# Shaping a nanobody against an autophagy-related protein

The target is a eukaryotic autophagy-related protein: MFSSKNESRYKREKSFADRCQESAGIIRKFKSHVPVIVDKDPKCTLPDIERQKFLVPSELSIGQFIYVVRKRINLQSAEAIFLFVNKKLPPPNSTMGALYEENRDEDGFMYCLYSSDNSFGSN

The starting nanobody, numbered sequentially like the target: QVQLQESGGGLVQAGGSLRLSCAASGSILNFLFMGWYRQAPGKQRELVAVITEHLIGYADSVKGRFTISRDNAKNTVYLQMDSLRPEDTAVYYCNAVDLANPKKQYWGQGTQVTVSS

Here is the predicted structure of the unmutated complex.
């Protein structure tokens, strides 16, 4: 009997202790930034992401951050991508800092998911 | 302003045990996480254990030997250290990251743990 594994790849690869040490270190060193982990929606066929960890300016909008993610995954098409935080699609003008305050994980990172579909979890 | 005070360090023979305490001057419910770091002479400071309201983590080098716990009523975090080895010799520091503003991070002054062979 198998169930789908929905845990972030970063959480599978790094222990809770390591993730806490990394996020706390980033926060101490970079006062104007927030630590973000980006995962791919396993249901979509967009390119995989290899380097999931982002140091993101607090004032950057999530709409602007989408372009950073497109670059990181080398997306060549005009295909739209959607960036989810806690299974919700935030307004594009939301700042990454405000999202971080409301959505950070217990390990100190904010986890985001990119997908080709704006209907997270639906069929 | 939160202050952290460690206690419980000392000299112990290999195989022995010590229990460290970290008392906070305010409510530990206001922290995102608290933890213990250690620094041996000539080494980088390393995370040993971390605790949140729901989760606990350990460095690989101490898993199975060390246990972190917290007492919210006493605003205190503990590190029970069993099966101590000479390589556990270090200054142990308590650390806390503020929940509302993680840029506020607090450190204790440290407590020496020395494990003789």
């Amino acid at each position: 009997m198998f169930s789908s594994k929905n845990e972030s790849r970063y959480k599978r690869e790094k222990s809770f202790a390591d993730r806490c040490q990394e996020s706390a270190g980033i926060i101490r060193k970079f006062k104007s930034h927030v630590p973000v982990i980006v995962d791919k929606d396993p249901k979509c066929t967009l390119p995989d992401i290899e380097r999931q960890k982002f140091l993101v300016p607090s004032e950057l909008s999530i709409g602007q951050f989408i372009y950073v993610v497109r670059k990181r995954i080398n997306l060549q098409s005009a295909e739209a991508i959607f960036l989810f935080v806690n299974k919700k699609l935030p307004p594009p003008n939301s700042t990454m800092g405000a999202l971080y305050e409301e959505n950070r994980d217990e390990d100190g990172f904010m986890y985001c998911l990119y997908s080709s579909d704006n209907s997270f979890g639906s069929n | 302003q939160v202050q952290l005070q460690e206690s419980g360090g000392g000299l112990v023979q290999a195989g022995g045990s010590l229990r460290l305490s970290c008392a906070a001057s305010g409510s530990i419910l206001n922290f995102l996480f608290m933890g213990w770091y250690r620094q041996a002479p000539g080494k980088q400071r390393e995370l040993v254990a971390v605790i949140t309201e729901h989760l606990i983590g350990y460095a690989d080098s101490v898993k199975g030997r060390f246990t972190i716990s917290r007492d919210n009523a006493k605003n205190t975090v503990y590190l029970q250290m069993d099966s101590l080895r000479p390589e556990d010799t270090a200054v142990y520091y308590c650390n806390a990251v503020d929940l509302a503003n993680p840029k506020k991070q607090y450190w204790g002054q440290g407590t020496q743990v020395t494990v003789s062979s």

All structures and binding effects here are computed predictions, not laboratory measurements.

## Round 1: F33L and Y58P

The nanobody's F33, in CDR1, rests against the target's helical C20 and A24, while Y58, in CDR2, only grazes target A17. When F33L and Y58P enter the starting design, predicted binding declines sharply, and both are dropped. No reliable pose emerges. Leucine may cover the helix less well, or proline may distort the nanobody's backbone.

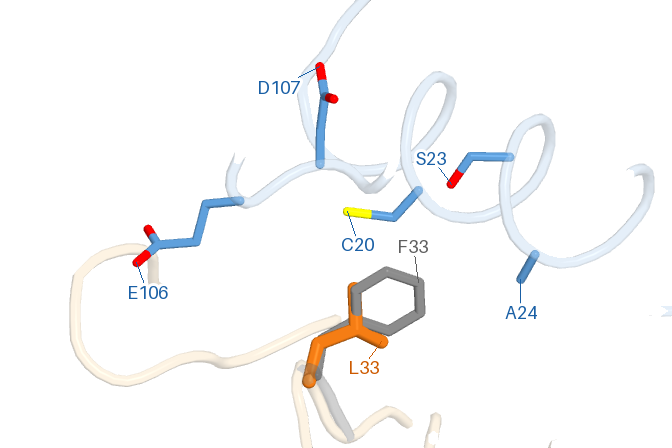
F33L overlaid on the earlier pose near target C20 and A24, with the old side chain gray, the new one orange and target residues blue. These views use one predicted model apiece and draw its polar contacts as dashes; a bond that most other predictions lack is treated as absent in the text.

## Round 2: L32Y and Y58D

L32, in CDR1, leans on the target's loop residue E106; its replacement L32Y comes with Y58D, beside target A17. Versus the starting design, the pair is predicted to bind far worse and is discarded. Again the pose is too uncertain to interpret, though both rounds remove Y58.

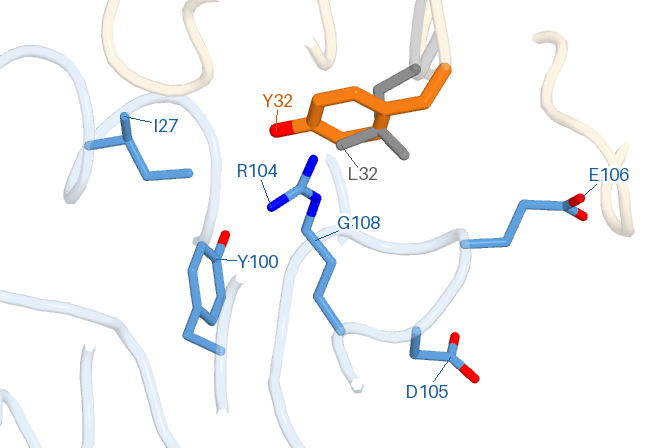
L32Y overlaid on the earlier pose near target R104, D105 and E106.

## Round 3: L55K and K103R

L55, in CDR2, touches target F16 and E106. K103, in CDR3, lies along target I27 and K31, hydrogen-bonding to the latter's backbone. The computed call for L55K with K103R is a gain, making this the current lead.

R103 extends the backbone bonding to target F30 and H33, as suits arginine's branched hydrogen-bond donor group. K55 keeps F16 but approaches the target's like-charged K11 and R19. Arginine looks the likelier contributor, though neither replacement is tested alone.

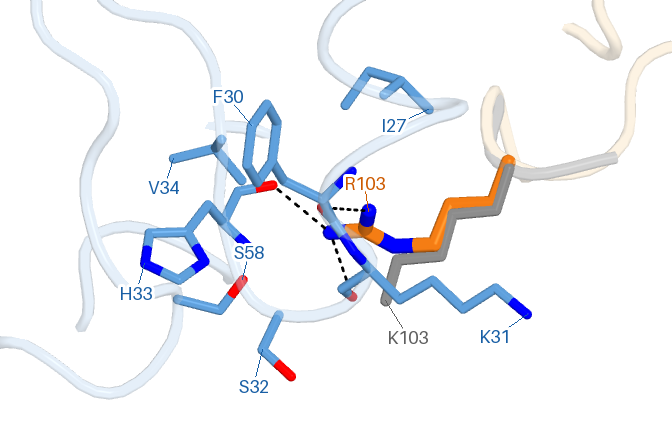
K103R beside target I27, F30, K31 and H33.

## Round 4: L99R and R103K

L99, in CDR3, makes a backbone hydrogen bond with target R104, and R103 holds the target backbone at F30, K31 and H33. When L99R and R103K enter the current lead, predicted binding holds about steady, so the lead stays.

R99 keeps the backbone bond, which needs no particular side chain. K103 gives up F30 and H33, and the nanobody's L32 eases off E106. Either arginine's extra bonds matter little or R99 offsets their loss.

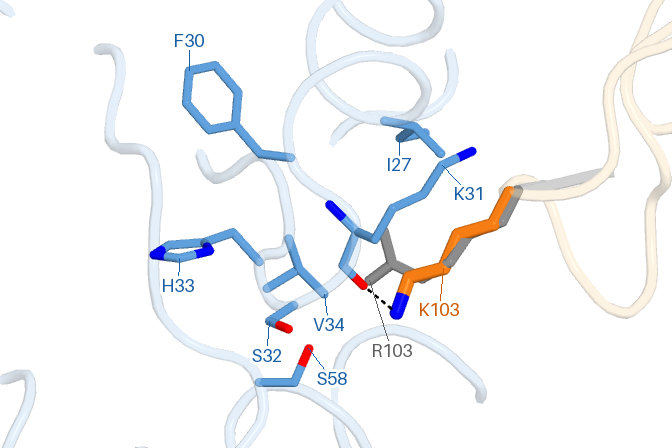
R103K beside target I27, F30, K31 and H33.

## Round 5: G57W and R103D

G57, in CDR2, skims target F16 and A17; G57W is paired with R103D, at the position bonding around target K31. Versus the current lead, this variant is expected to bind much worse and is set aside. It has no dependable pose. Tryptophan may not fit in glycine's space, and aspartate cannot donate hydrogen bonds to backbone carbonyls.

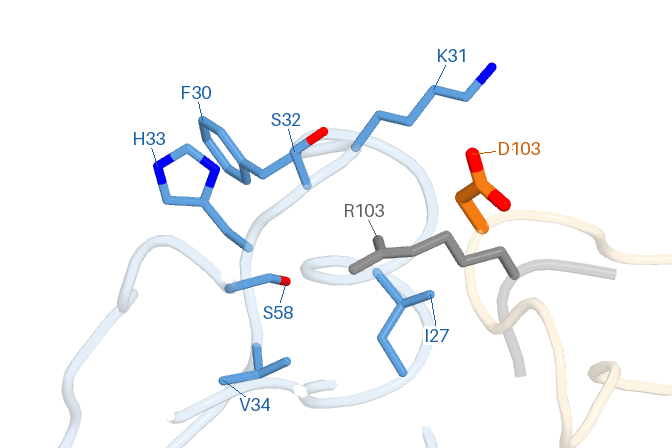
R103D with target I27, F30, K31 and H33.

## Round 6: V50Q and K55Q

V50, in CDR2, nestles against target F16, A17 and C20, and K55 also touches F16. The computed call for V50Q with K55Q is a large loss, and neither is kept.

Q55 retains F16 and removes the charge repulsion, but Q50 loses F16. The nanobody's framework L47 and CDR2 H54 also lose backbone bonds with target Q21 and E106, respectively. I suspect a polar amide sits poorly on this hydrophobic helix face.

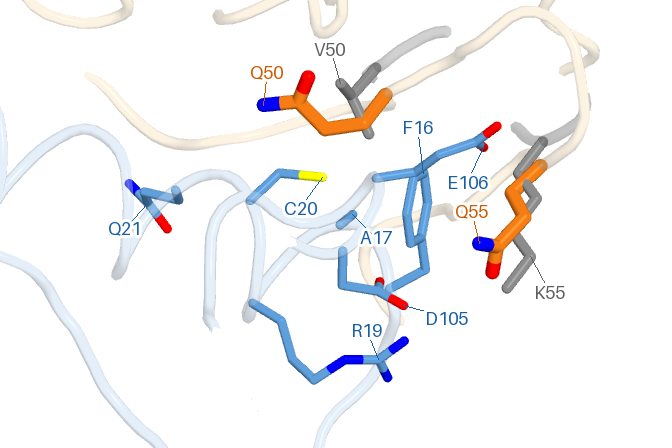
V50Q and K55Q near target F16, A17, R19 and C20.

## Round 7: T52S and R103K

T52, in CDR2, touches target F16 and hydrogen-bonds to E106, while R103 bonds around target K31. With T52S and R103K introduced, predicted binding improves, and the variant becomes the current lead.

S52 keeps threonine's contacts and also nestles against E106. The nanobody's E53 gains a backbone bond with E106, and its F33 reaches D107. K103 again gives up F30 and H33. Shedding threonine's methyl group plausibly lets CDR2 settle closer to the acidic loop, though T52S is not isolated.

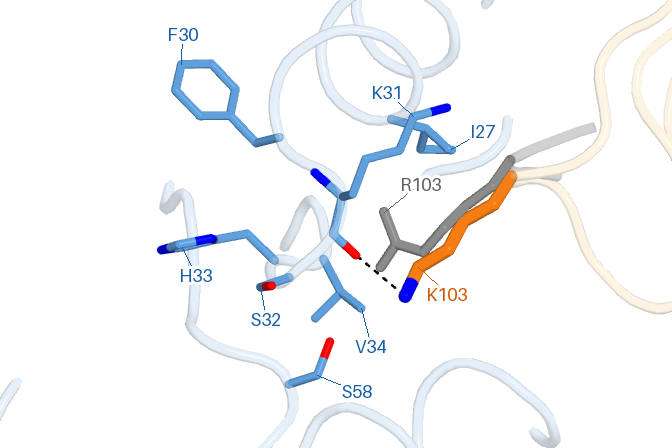
R103K with target I27, F30, K31 and H33.

## Round 8: L99R and P102S

L99 has its backbone bond with target R104, and P102, also in CDR3, rests against target I27 and R104. Versus the current lead, L99R with P102S is predicted to bind better, and both are carried forward.

S102 trades I27 for target Y100 and hydrogen-bonds to E101 through backbone and side chain, which proline cannot do. R99 keeps its bond, and the nanobody's D98 adds one with R104, although K103 loosens against I27 and K31. Serine offers the clearer explanation, but R99 may contribute.

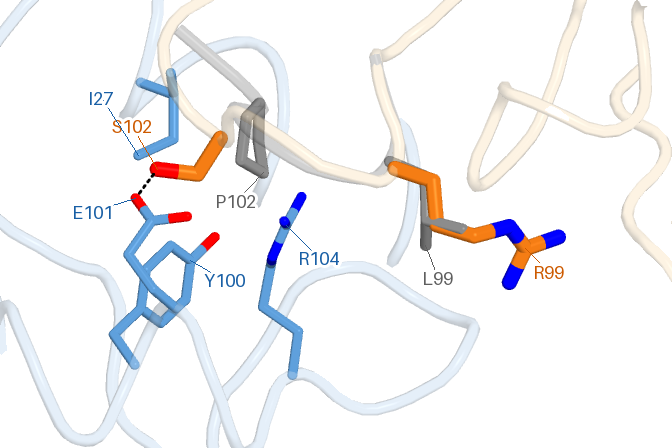
P102S and L99R near target I27, Y100, E101 and R104.

## Round 9: K55Y and S102V

K55 touches target F16 near the positive K11 and R19, and S102 bonds to target E101. The computed call for K55Y with S102V is a loss, so the current lead stands.

Y55 contacts F16 and E106 without the repulsion, and V102 contacts I27, Y100 and R104. However, the E101 bonds disappear, as does D98's bond with R104. Added hydrophobic contact apparently does not repay them.

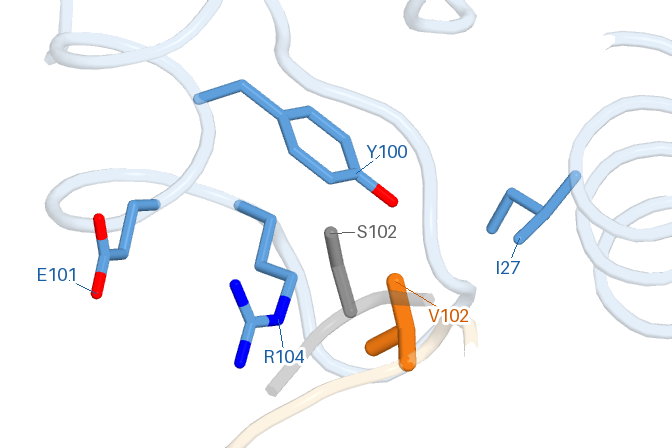
S102V near target I27, Y100, E101 and R104.

## Round 10: L32F and N95Q

L32 now only brushes the target loop at R104, D105, E106 and G108, and N95, at the base of CDR3, grazes target R28. When L32F and N95Q are introduced, predicted binding falls steeply, and both are dropped.

F32 presses against R104, D105 and E106, while Q95 just reaches A24. Meanwhile the nanobody's F33 loses A24 and D107, and S52 loses F16. The larger side chains may lever established contacts apart.

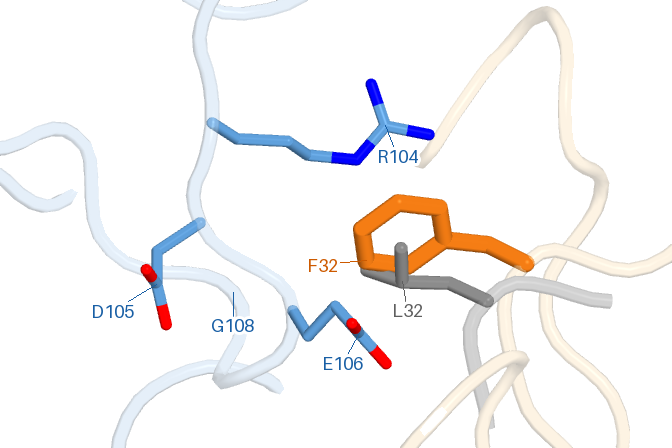
L32F beside target R104, D105, E106 and G108.

## Round 11: L32V and H54R

H54 lies against target E106 and bonds to it through backbone and side chain, while L32 skims the same loop. Versus the current lead, L32V with H54R is expected to bind far worse and is discarded.

R54 forms a salt bridge with E106, and V32 remains peripheral. S52 loses target F16, and S102 loses R104. An exposed salt bridge may be worth less than the packing surrendered.

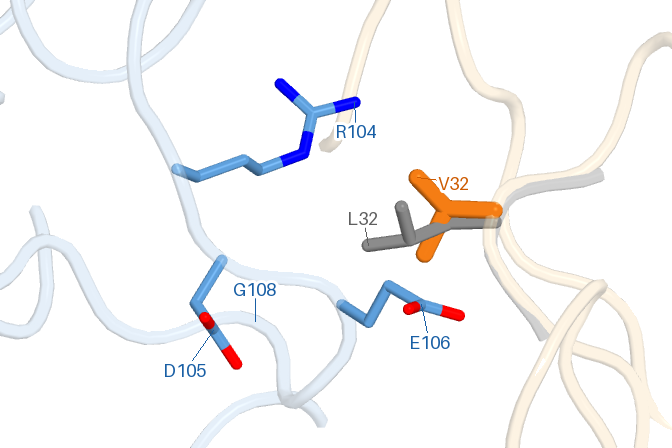
L32V beside target R104 and E106.

## Round 12: L32M and Y58L

L32 and Y58 both sit at the interface's edge, by the target's R104 loop and A17, respectively. The computed call for L32M with Y58L is a large loss, leaving the current lead unchanged.

M32 meets target R104 and G108, and L58 still grazes A17. CDR3 gains contact with I27 and K31, but backbone bonds vanish between the nanobody's L47, D98 and S102 and target Q21, R104 and E101, respectively. That suggests a subtly shifted pose.

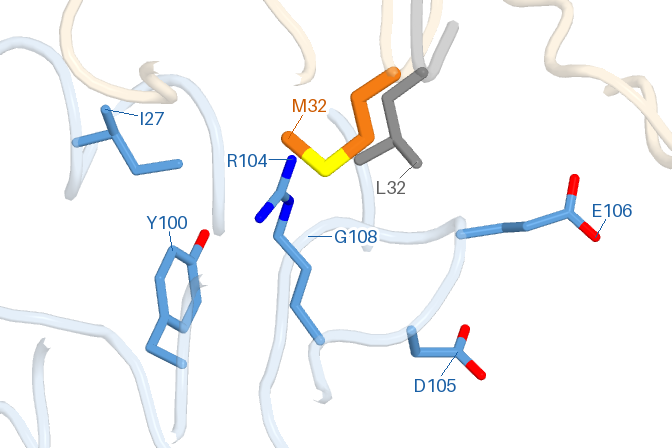
L32M beside target R104, E106 and G108.

## Round 13: Y58R and V97G

V97, in CDR3, lightly touches target A24 and R104, as Y58 does A17. With Y58R and V97G introduced, predicted binding declines sharply, and neither is retained.

R58 stays marginal and G97 makes no lasting contact, yet the nanobody's F33 loses its hold on C20, A24 and D107. Valine or tyrosine may support the binding surface from within the nanobody.

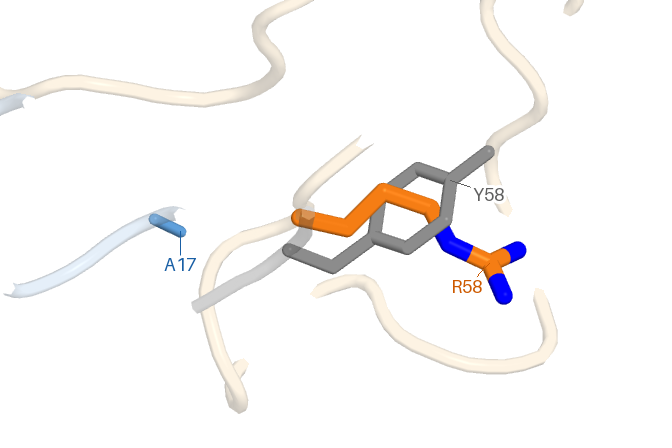
Y58R beside target A17.

## Round 14: L32W and Y58Q

L32W and Y58Q revisit the light contacts with the target's R104 loop and A17. Versus the current lead, the pair is predicted to bind much worse and is dropped.

W32 spreads over target R104, E106, D107 and G108, K103 gains contacts at F30 and K31, and Q58 remains marginal. F33 again loses C20, A24 and D107. Tryptophan may crowd its neighbour, although round 13 shows the same loss without it, also with Y58 replaced.

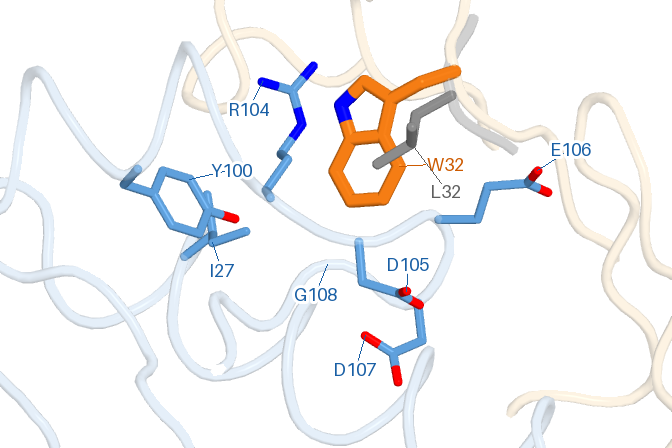
L32W beside target R104, E106, D107 and G108.

## Round 15: L32F and F33Y

F33 sits against target C20, A24 and D107, with L32 at the loop's margin. The computed call for L32F with F33Y is a loss, so the current lead remains.

F32 again engages R104, D105 and E106, but Y33 only brushes C20, A24 and E106. S52 loses F16, and the nanobody's Q105 loses its bond to A24's backbone. Tyrosine's hydroxyl may be unwelcome on this nonpolar patch, or F32 may displace the ring.

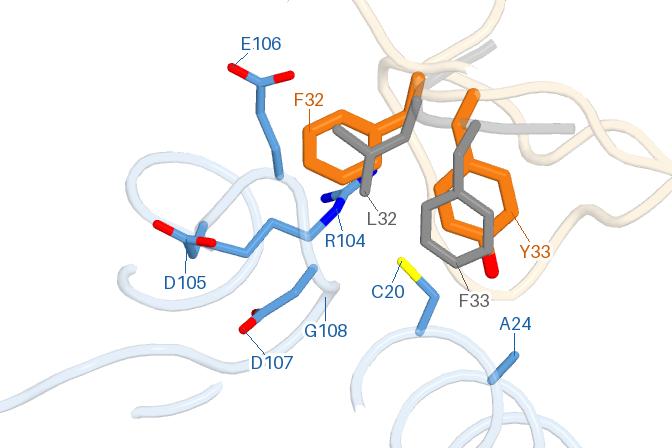
F33Y and L32F near target C20, A24, R104 and E106.

## Round 16: S52N and S102I

S52 touches target F16 and bonds to E106, while S102 bonds to E101. When S52N and S102I are introduced, predicted binding declines, and both are discarded.

N52 keeps only the hydrogen bond, and E53 and H54 lose their backbone bonds with E106, although K55 gains a salt bridge there. I102, like valine earlier, contacts I27, Y100 and R104 but forfeits E101. Both sites seem to suit a small hydroxyl.

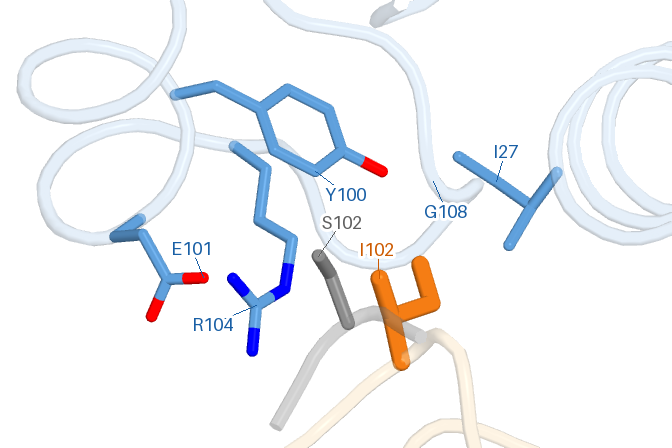
S102I near target I27, Y100, E101 and R104.

## Round 17: L32K and R99E

R99 makes a backbone bond with target R104, which L32 just brushes. Versus the current lead, L32K with R99E is expected to bind far worse and is not kept.

K32 lies against the like-charged R104. E99, despite its complementary charge, hardly reaches it; the backbone bonds from positions 98 and 99 disappear, and F33 loses D107. The new charges may misalign CDR3 with this otherwise acidic loop.

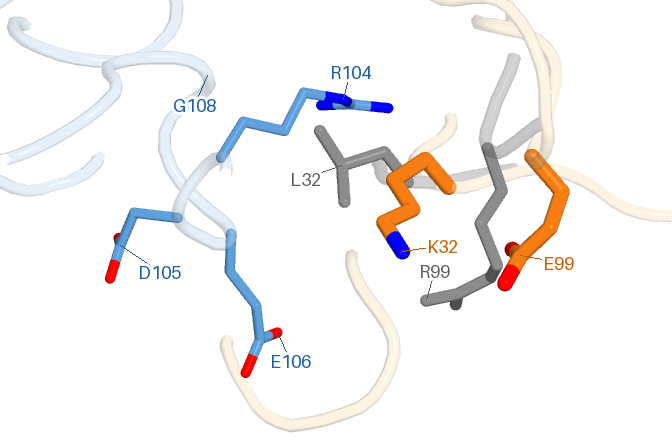
L32K and R99E near target R104, D105, E106 and G108.

## What this target wants from a binder

The best design comes from round 8, carries T52S, L55K, L99R and P102S, and is predicted to bind far better than the start, with a confident interface: QVQLQESGGGLVQAGGSLRLSCAASGSILNFLFMGWYRQAPGKQRELVAVISEHKIGYADSVKGRFTISRDNAKNTVYLQMDSLRPEDTAVYYCNAVDRANSKKQYWGQGTQVTVSS

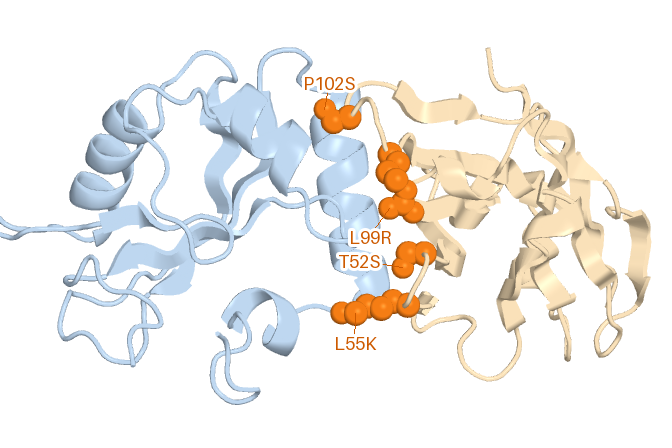
The final complex, with the target pale blue, the nanobody pale orange and side chains that differ from the start as orange spheres.

The predictions favor nonpolar side chains against the target helix spanning F16 to A24, supplied by the nanobody's F33, L47 and V50. Beside them, they favor small hydrogen-bonding residues: S52, with H54 and the E53 backbone, holds target E106, and S102 holds target E101. The backbone of nanobody positions 98 and 99 secures R104. Nanobody position 103 accepts lysine or arginine against the K31 backbone, while Q105 and W107 cover target R28.

The predictions disfavor greasy side chains at position 102, a polar one at 50, bulk at 57, and acids at 99 or 103. Every variant replacing L32 or Y58 also fares worse, despite their light contacts. All these replacements come in pairs, so individual blame is uncertain, but the modelled pattern is to avoid adding contacts at the expense of F33's packing or the backbone hydrogen bonds.